Q: A lone tryptophan sits in the largely helical binding site on the target, the UPF0758 protein YfjY from Escherichia coli.

Target sequence: MMEQSLIPQTPVLPLTAQRTVKRALTLLDRHLRETGVAFTSTQAARDWLKLKMAGLEREEFMMLYLNQQNQLIAHETLFAGSISSTEVHPREVVKRALYFNAAAVILAHNHPSGDTTPSQADKTITQRLVQALQLVDIRVPDHLIVGGRQIYSFAEHGLL

Starting minibinder: SNGGNASLATVRRKEAEIRRATIALFRQGFRFAADIWEIVKEARENGGSVSRRSARKFERSIRRTNRKIEALSERIDEAIEKARIYARALQ

In silico complex, binder last:
């Protein structure tokens, strides 16, 4: 029987890698606020999401909450698992966005396969969420799909 | 003039340094995310295991990333502190 690996079956990432990710995200969060960089228009936002969602085994749906100057004020994973209509509810999205007093939200989720092509379910839920948030005067500048080294932007493809 | 213009110019230079170093910090995150993607993909393809070579390569990536993000963070902190000092001189 041949030795196969230095990395155990679970977790997917070793603890040293997990600590490095946490440290990098902590530093990025701190310095974003100190520099005042607008989050929606920079490669920095995309690079942050790639790091945050690196190694996820399942789809996770995230909200990035922005102020009037498009600076990041908070972020959270709202749902884990398929983003079907039974798990992503506009009522909850609106409630969380209002809780943070967001002027805008960026929607984000990952495809563990690495294929960033939006599904029909992705398009349908995006339309529903944009409509719900618009009623309470919250902008949705983009929906970003992260797949490994790639990001798909709904806005860049005319879907927002 | 006694420092108004010189202090403002210094604040602006430090702000540009901070912006550049912050972008570099994001680039280090991007590079590490790619390395994570590759090791996770190998593990998925091999039932949760990776080769010893891949594990060593990834460990080197972890160490390199830690070194670079800490160095960049320290440079940003120093530039922020200097910008604060010169900004106070403008009051």
């Amino acid at each position: 029987m041949m030795e196969q690996s230095l990395i155990p079956q679970t977790p997917v990432l070793p603890l040293t890698a997990q600590r490095t990710v946490k440290r990098a995200l902590t530093l990025l969060d701190r310095h974003l606020r100190e520099t005042g960089v607008a989050f929606t228009s920079t490669q920095a936002a995309r690079d942050w999401l790639k790091l945050k969602m690196a190694g996820l085994e399942r789809e996770e749906f995230m909200m990035l909450y922005l102020n009037q100057q498009n600076q990041l004020i908070a972020h959270e994973t709202l749902f884990a698992g398929s983003i079907s209509s039974t798990e992503v509810h506009p009522r909850e999205v609106v409630k969380r966005a209002l809780y943070f007093n967001a002027a805008a939200v960026i929607l984000a989720h990952n495809h563990p396969s690495g294929d960033t092509t939006p599904s029909q379910a992705d398009k349908t839920i995006t339309q529903r969420l944009v409509q719900a948030l618009q009623l309470v005067d919250i902008r949705v500048p983009d929906h970003l799909i992260v797949g490994g080294r790639q990001i798909y932007s709904f806005a860049e493809h005319g879907l927002l | 003039s006694n420092g108004g213009n010189a202090s403002l110019a210094t604040v602006r230079r430090k702000e540009a340094e901070i912006r550049r170093a912050t972008i570099a910090l994001f680039r280090q995150g991007f590079r590490f995310a790619a390395d994570i993607w590759e090791i996770v993909k190998e593990a998925r393809e091999n039932g949760g295991s990776v080769s010893r070579r891949s594990a060593r390569k990834f460990e080197r990536s972890i160490r390199r990333t830690n070194r670079k993000i800490e160095a960049l963070s320290e440079r940003i902190d120093e530039a922020i502190e200097k910008a604060r000092i010169y900004a106070r001189a403008l009051q």

What are the comparisons between variants based on?

A: Every structure and every effect on binding here comes from computation, not measurement.

Q: The first trial is I62H/E70D/S73T. Would that make the binder better?

A: Probably not; it looks far worse. On the binder's second helix, I62 rests against target T16 and A17, E70 pairs with target R23, and S73 touches target L27 and hydrogen-bonds to target H31. The variant has no reliable placement, and no single mutation can be blamed.

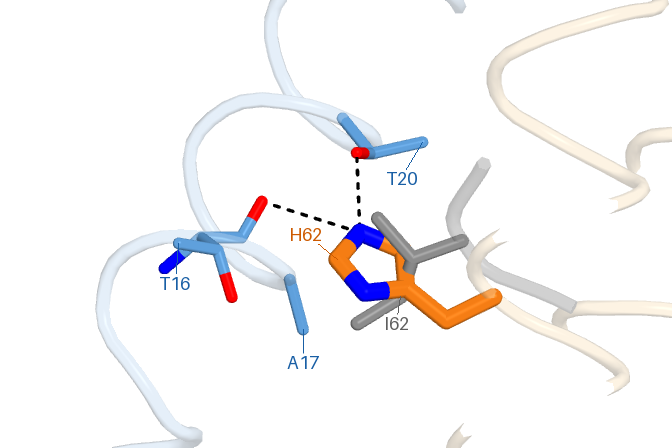
I62H, with the old side chain gray, the new one orange, and target T16, A17 and T20 blue. Only one of the repeated predictions is pictured each time, with dashes for its possible hydrogen bonds; only those that persist from model to model count as bonds in the text.

Q: Is predicted binding lower or higher after R19A/F26L?

A: Higher, making this the best design so far. On the binder's first helix, L26 keeps phenylalanine's contacts with target L28, A44, D47 and the tryptophan, W48, but loses target L32. Position 19 has no stable contact either way. Leucine may fit more easily, though the two effects cannot be separated.

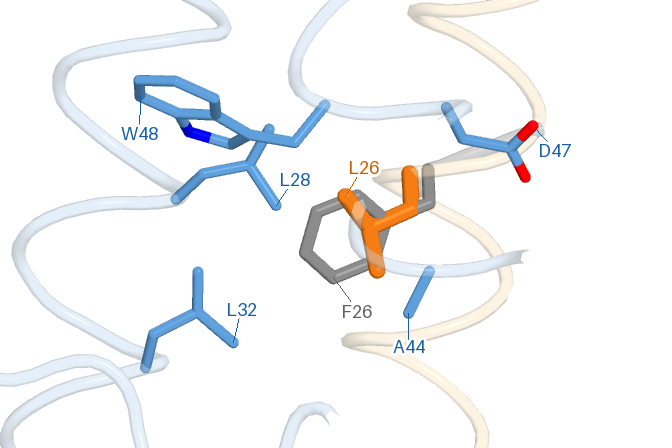
F26L beside target L28, L32, A44, D47 and W48.

Q: On that background, is binding gained or reduced with G29S/F32I/I36V?

A: Greatly reduced, the prediction says. Along the binder's first helix, G29 skims target L51, F32 covers target A17, T20 and V21, and I36 meets target L13 and A54. The variant cannot be placed with confidence. Shrinking two nonpolar side chains may leave gaps, or serine may crowd its neighbors.

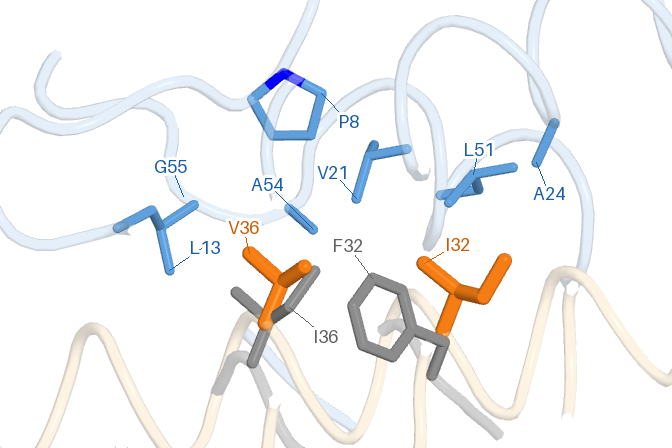
F32I/I36V among target P8, L13, V21, A24, L51, A54 and G55.

Q: Would A19I make the binder better?

A: Probably not; it looks much worse. Binder A19 has no regular partner, and isoleucine only grazes target V37, while contacts elsewhere with target L27, P112 and R149 are lost. The branched side chain may disturb how the first helix sits.

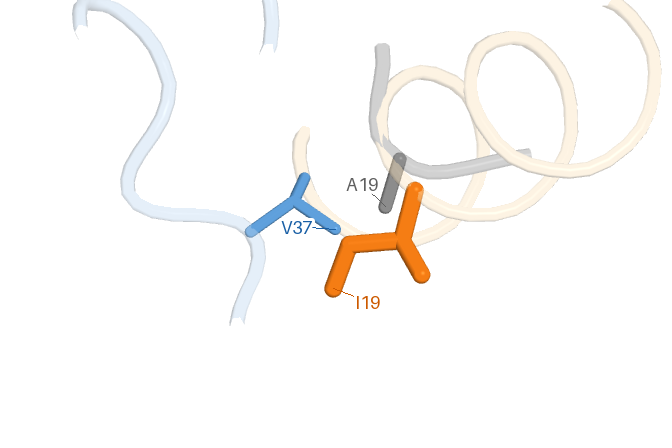
A19I beside target V37.

Q: Is binding lower or higher after L25Y?

A: Lower in the prediction. Binder L25, on the first helix, nestles against target L27 and L28, whereas tyrosine finds no lasting partner and the binder shifts. That greasy patch seems ill suited to a larger, partly polar ring.

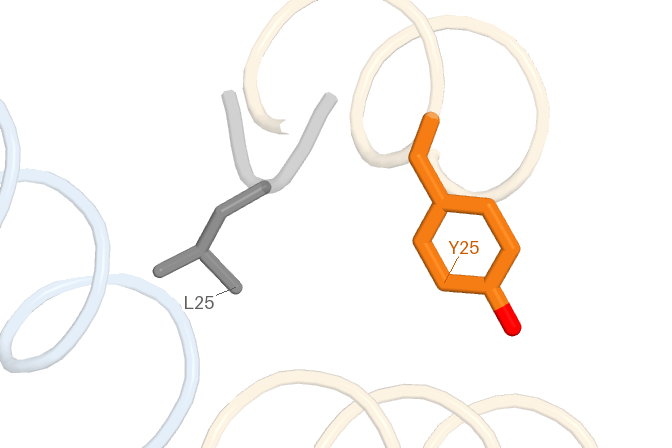
L25Y, with the old binder laid onto the new pose.

Q: Is binding gained or reduced with F32S?

A: Predicted binding is sharply reduced. With a small, polar serine replacing the ring over target A17, T20 and V21, no dependable complex emerges, suggesting that this nonpolar cover anchors the interface.

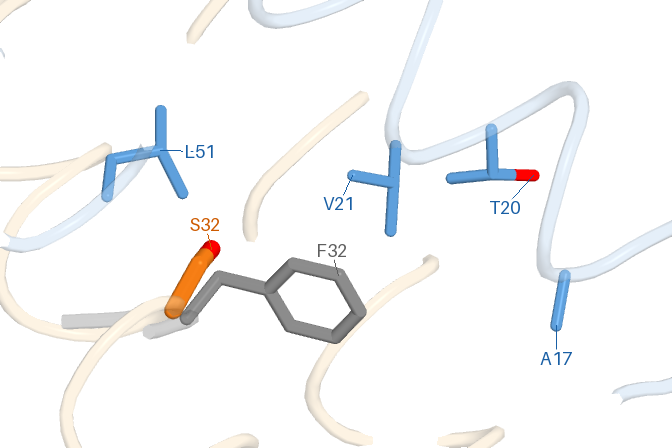
F32S beside target A17, T20, V21 and L51.

Q: Would F32Q/G48W improve the binder?

A: Probably not; it looks far worse, and its placement is uncertain. Binder G48 lies in a loop with no stable target contact. Given the serine result, losing the F32 ring is the likelier cause, though the added tryptophan could contribute.

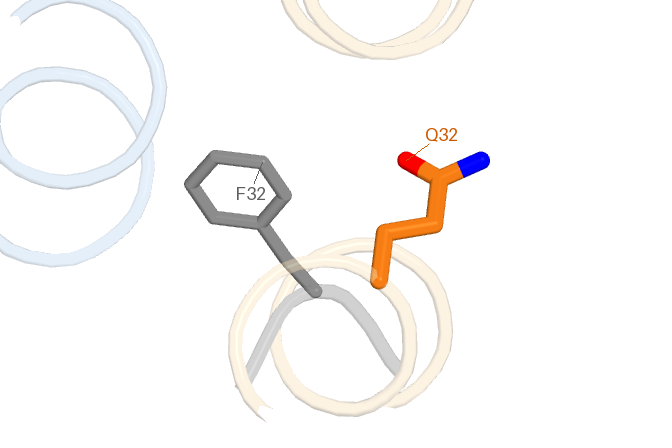
F32Q, with the old binder overlaid on the new pose.

Q: Is predicted binding lower or higher after L25W/F32Y?

A: Far lower, with no trustworthy arrangement of the two proteins. Tryptophan may be too bulky beside target L27 and L28, and tyrosine's hydroxyl may be unwelcome against target A17, T20 and V21. Either could be responsible.

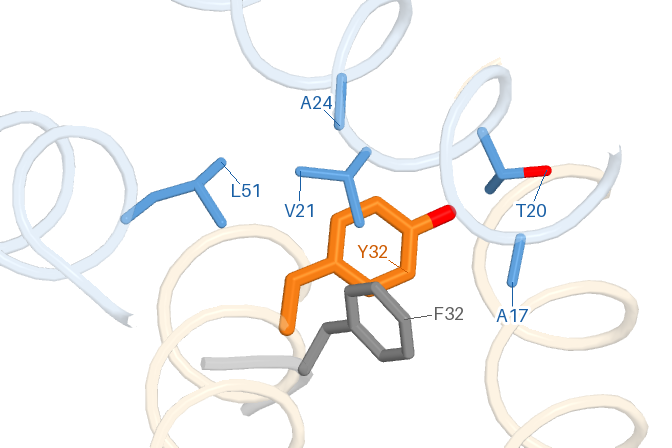
F32Y beside target A17, T20, V21, A24 and L51.

Q: Is binding gained or reduced with A33E/A43I/E70D?

A: Greatly reduced, as modelled. Beforehand, binder A33 lies against target K50, A43 has no consistent partner, and E70 forms a salt bridge with target R23. The new contacts are too uncertain to read. E70D also appears in the poor first trial, but is never tested alone.

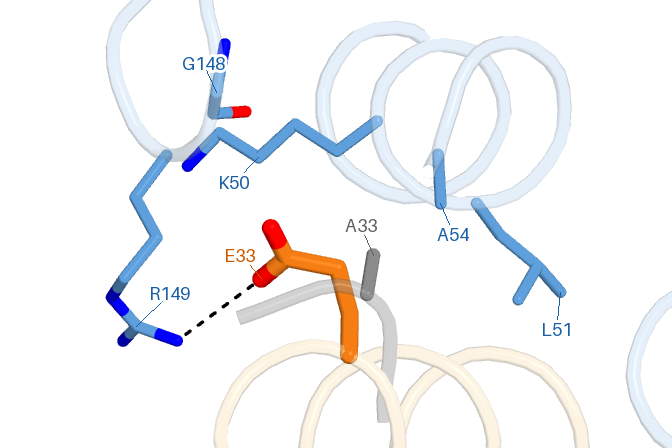
A33E among target K50, L51, A54, G148 and R149.

Q: Would F30A make the binder better?

A: Probably, yes, by a wide margin, and it becomes the best design so far. Binder F30, on the first helix, presses on target D47 and K50; alanine keeps the D47 contact. A large hydrophobic ring plausibly crowds these charged residues or shields them from water, which a methyl group would avoid.

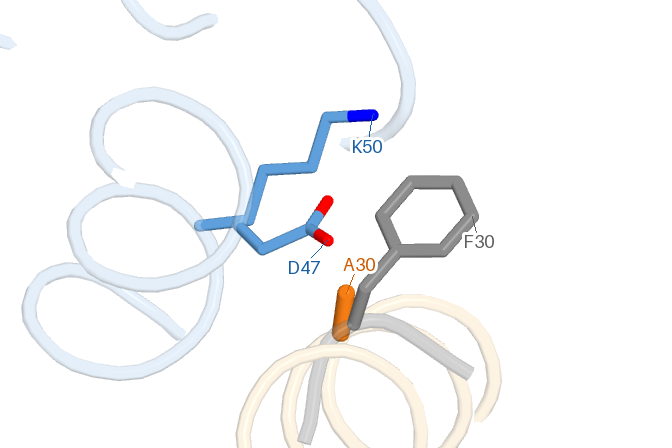
F30A beside target D47 and K50.

Q: With A30 kept, is predicted binding lower or higher after V40L?

A: Neither; essentially the same, so valine stays. Binder V40, late in the first helix, brushes target P11, L13 and G55. Leucine sits more firmly on the first two, but binder R44 loses its hydrogen bond to the backbone of target P112, perhaps offsetting the gain.

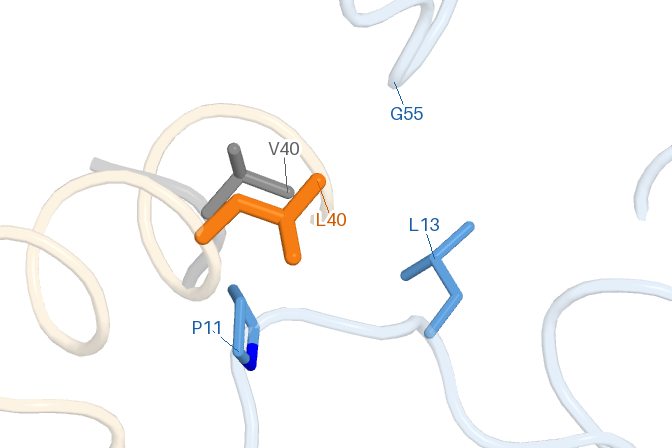
V40L beside target P11, L13 and G55.

Q: Is binding gained or reduced with A34D/V40L?

A: Neither; it is predicted to be about unchanged, and the pair is set aside. On the binder's first helix, A34 touches target R149, and aspartate adds salt bridges to it and target K50. L40 now meets target V12. The binder's R44 hydrogen bond again disappears, so gains and losses may cancel.

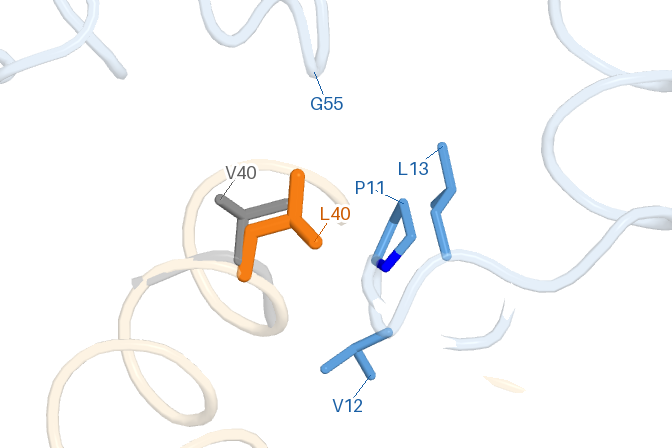
V40L beside target P11, V12, L13 and G55.

Q: Would W37Q/N66L improve the binder?

A: Probably not; it looks far worse. Binder W37 lies on the target's loops at G114, G148 and R149, whereas glutamine meets target A54 instead. On the second helix, L66 touches target T20, R23 and A24 but cannot make asparagine's hydrogen bond to T20. The binder shifts, and either loss might explain it.

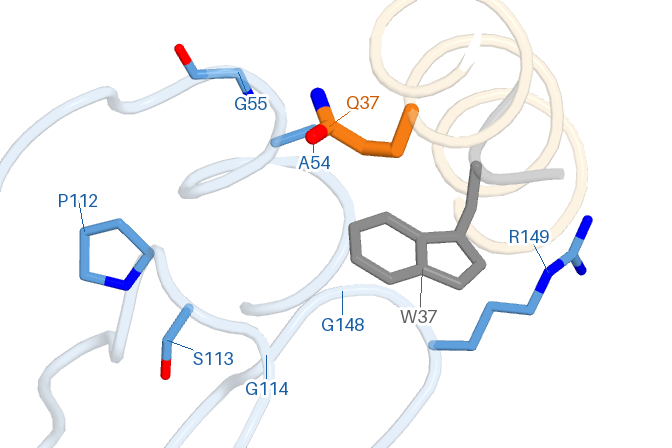
W37Q among target A54, G55, P112, S113, G114, G148 and R149.

Q: Is predicted binding lower or higher after R52E?

A: Neither; much the same, so arginine remains. Neither side chain at this second-helix position holds on to the target, which may be why reversing the charge matters little.

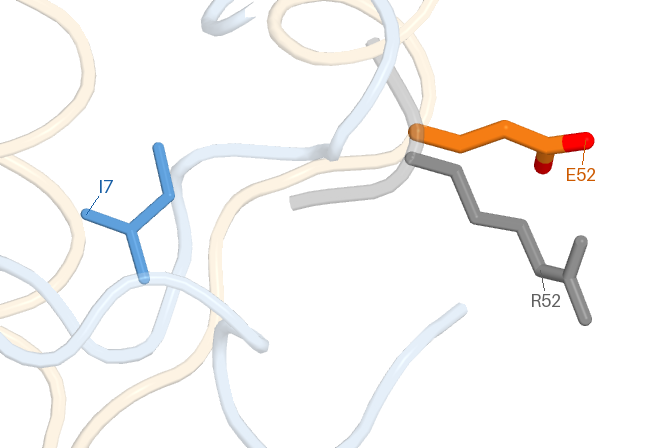
R52E near target I7.

Q: Is binding gained or reduced with E59D/I62A?

A: Reduced in the prediction. On the binder's second helix, D59 gains a hydrogen bond to target T16 that glutamate lacks. A62 keeps target A17 and adds a backbone hydrogen bond to target T20, but gives up isoleucine's contact with T16. The new polar bonds may not repay the lost nonpolar packing.

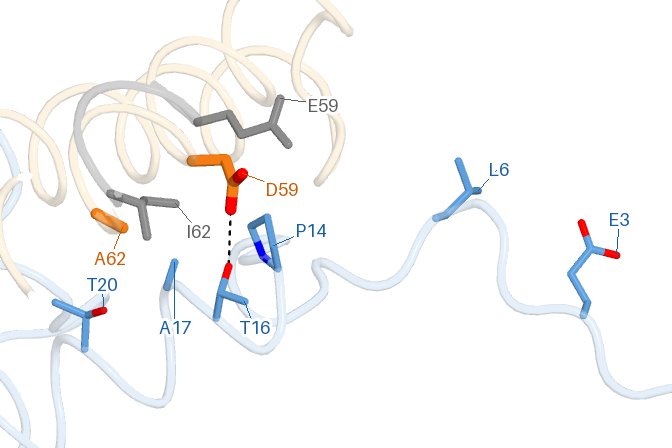
E59D/I62A among target E3, L6, P14, T16, A17 and T20.

Q: Would A19L/W37D make the binder better?

A: Probably not; it looks worse. Binder L19 rests on target T35, which alanine hardly reaches. D37 keeps target G148 and R149, forming a salt bridge with the latter, but loses target G114. A charge pair may be a poor substitute for tryptophan's broad ring, though leucine could share the blame.

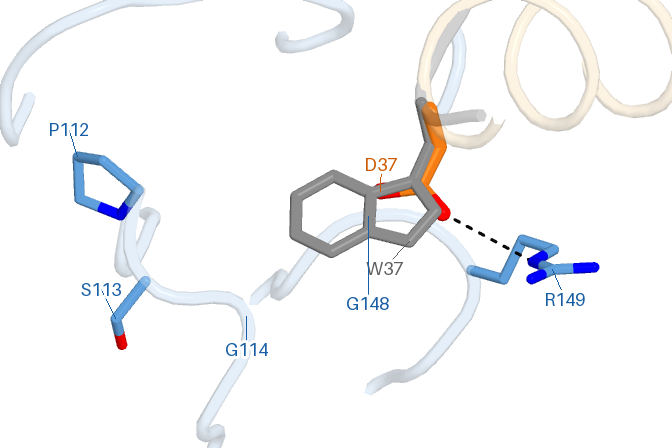
W37D among target P112, S113, G114, G148 and R149.

Q: Is predicted binding lower or higher after I18G/A34D/I39Y?

A: Higher, giving a new best design so far. On the binder's first helix, G18 nearly loses isoleucine's contact with target T35, D34 forms salt bridges with target K50 and R149, and Y39 reaches target P14, where I39 has no lasting contact. Aromatic rings often stack well on proline, but no mutation can be credited alone.

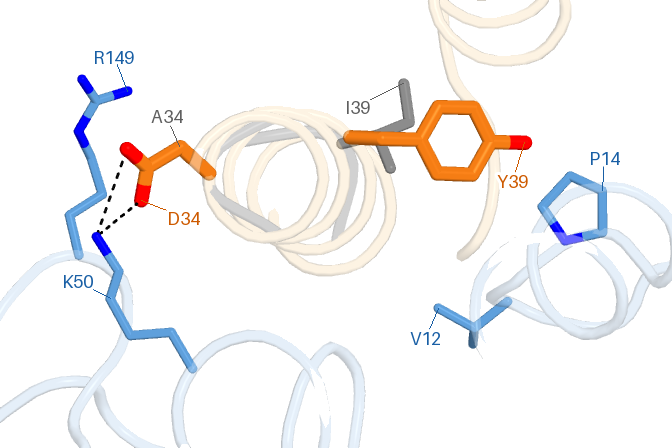
A34D/I39Y beside target V12, P14, K50 and R149.

Q: From there, is binding gained or reduced with A33Q/G48H/I76A?

A: Neither; the prediction is about unchanged, so these are not kept. Binder Q33 extends alanine's contact with target K50 to L51 and A54, hydrogen-bonding to the L51 backbone. H48 newly meets target V12, and A76 retains isoleucine's partner, target H31. Contacts lost by binder I36, R44 and I62 may balance the additions.

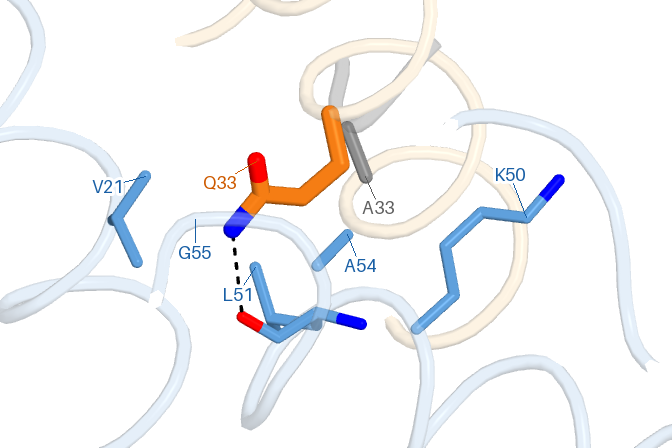
A33Q among target V21, K50, L51, A54 and G55.

Q: Which design ranks best overall?

A: The one carrying I18G/R19A/F26L/F30A/A34D/I39Y. It is predicted to bind far better than the start, with a confidently modelled interface.

Final sequence: SNGGNASLATVRRKEAEGARATIALLRQGARFADDIWEYVKEARENGGSVSRRSARKFERSIRRTNRKIEALSERIDEAIEKARIYARALQ

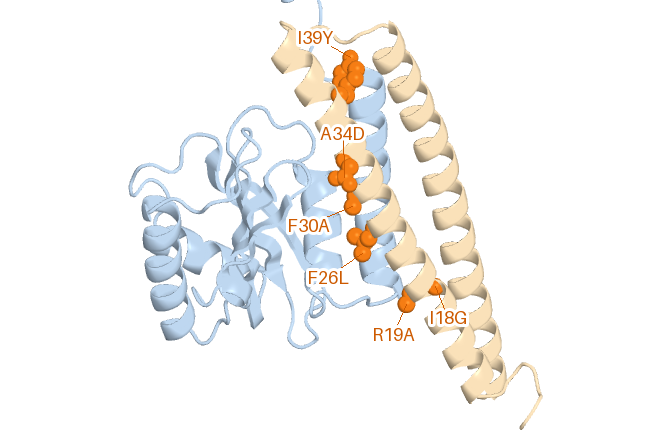
The whole final complex, target pale blue and binder pale orange, with side chains that differ from the start as orange spheres.

Q: What does this target want from a binder?

A: The predictions favor nonpolar cover along the target helix from T16 to L28, supplied by binder F32, L25, L26 and probably I62. They favor a small side chain at binder position 30, facing target D47 and K50, and seemingly a broad ring at 37 against the target's loops. The best design also offers an acid at 34 to target K50 and R149, a ring at 39 to target P14, and polar partners N66 and E70 to target T20 and R23, though none is tested alone.

They argue against polar replacements for binder F32, large rings at 25 or 30, and isoleucine at 19. Extra hydrogen bonds or salt bridges do not reliably help, especially when existing packing is lost.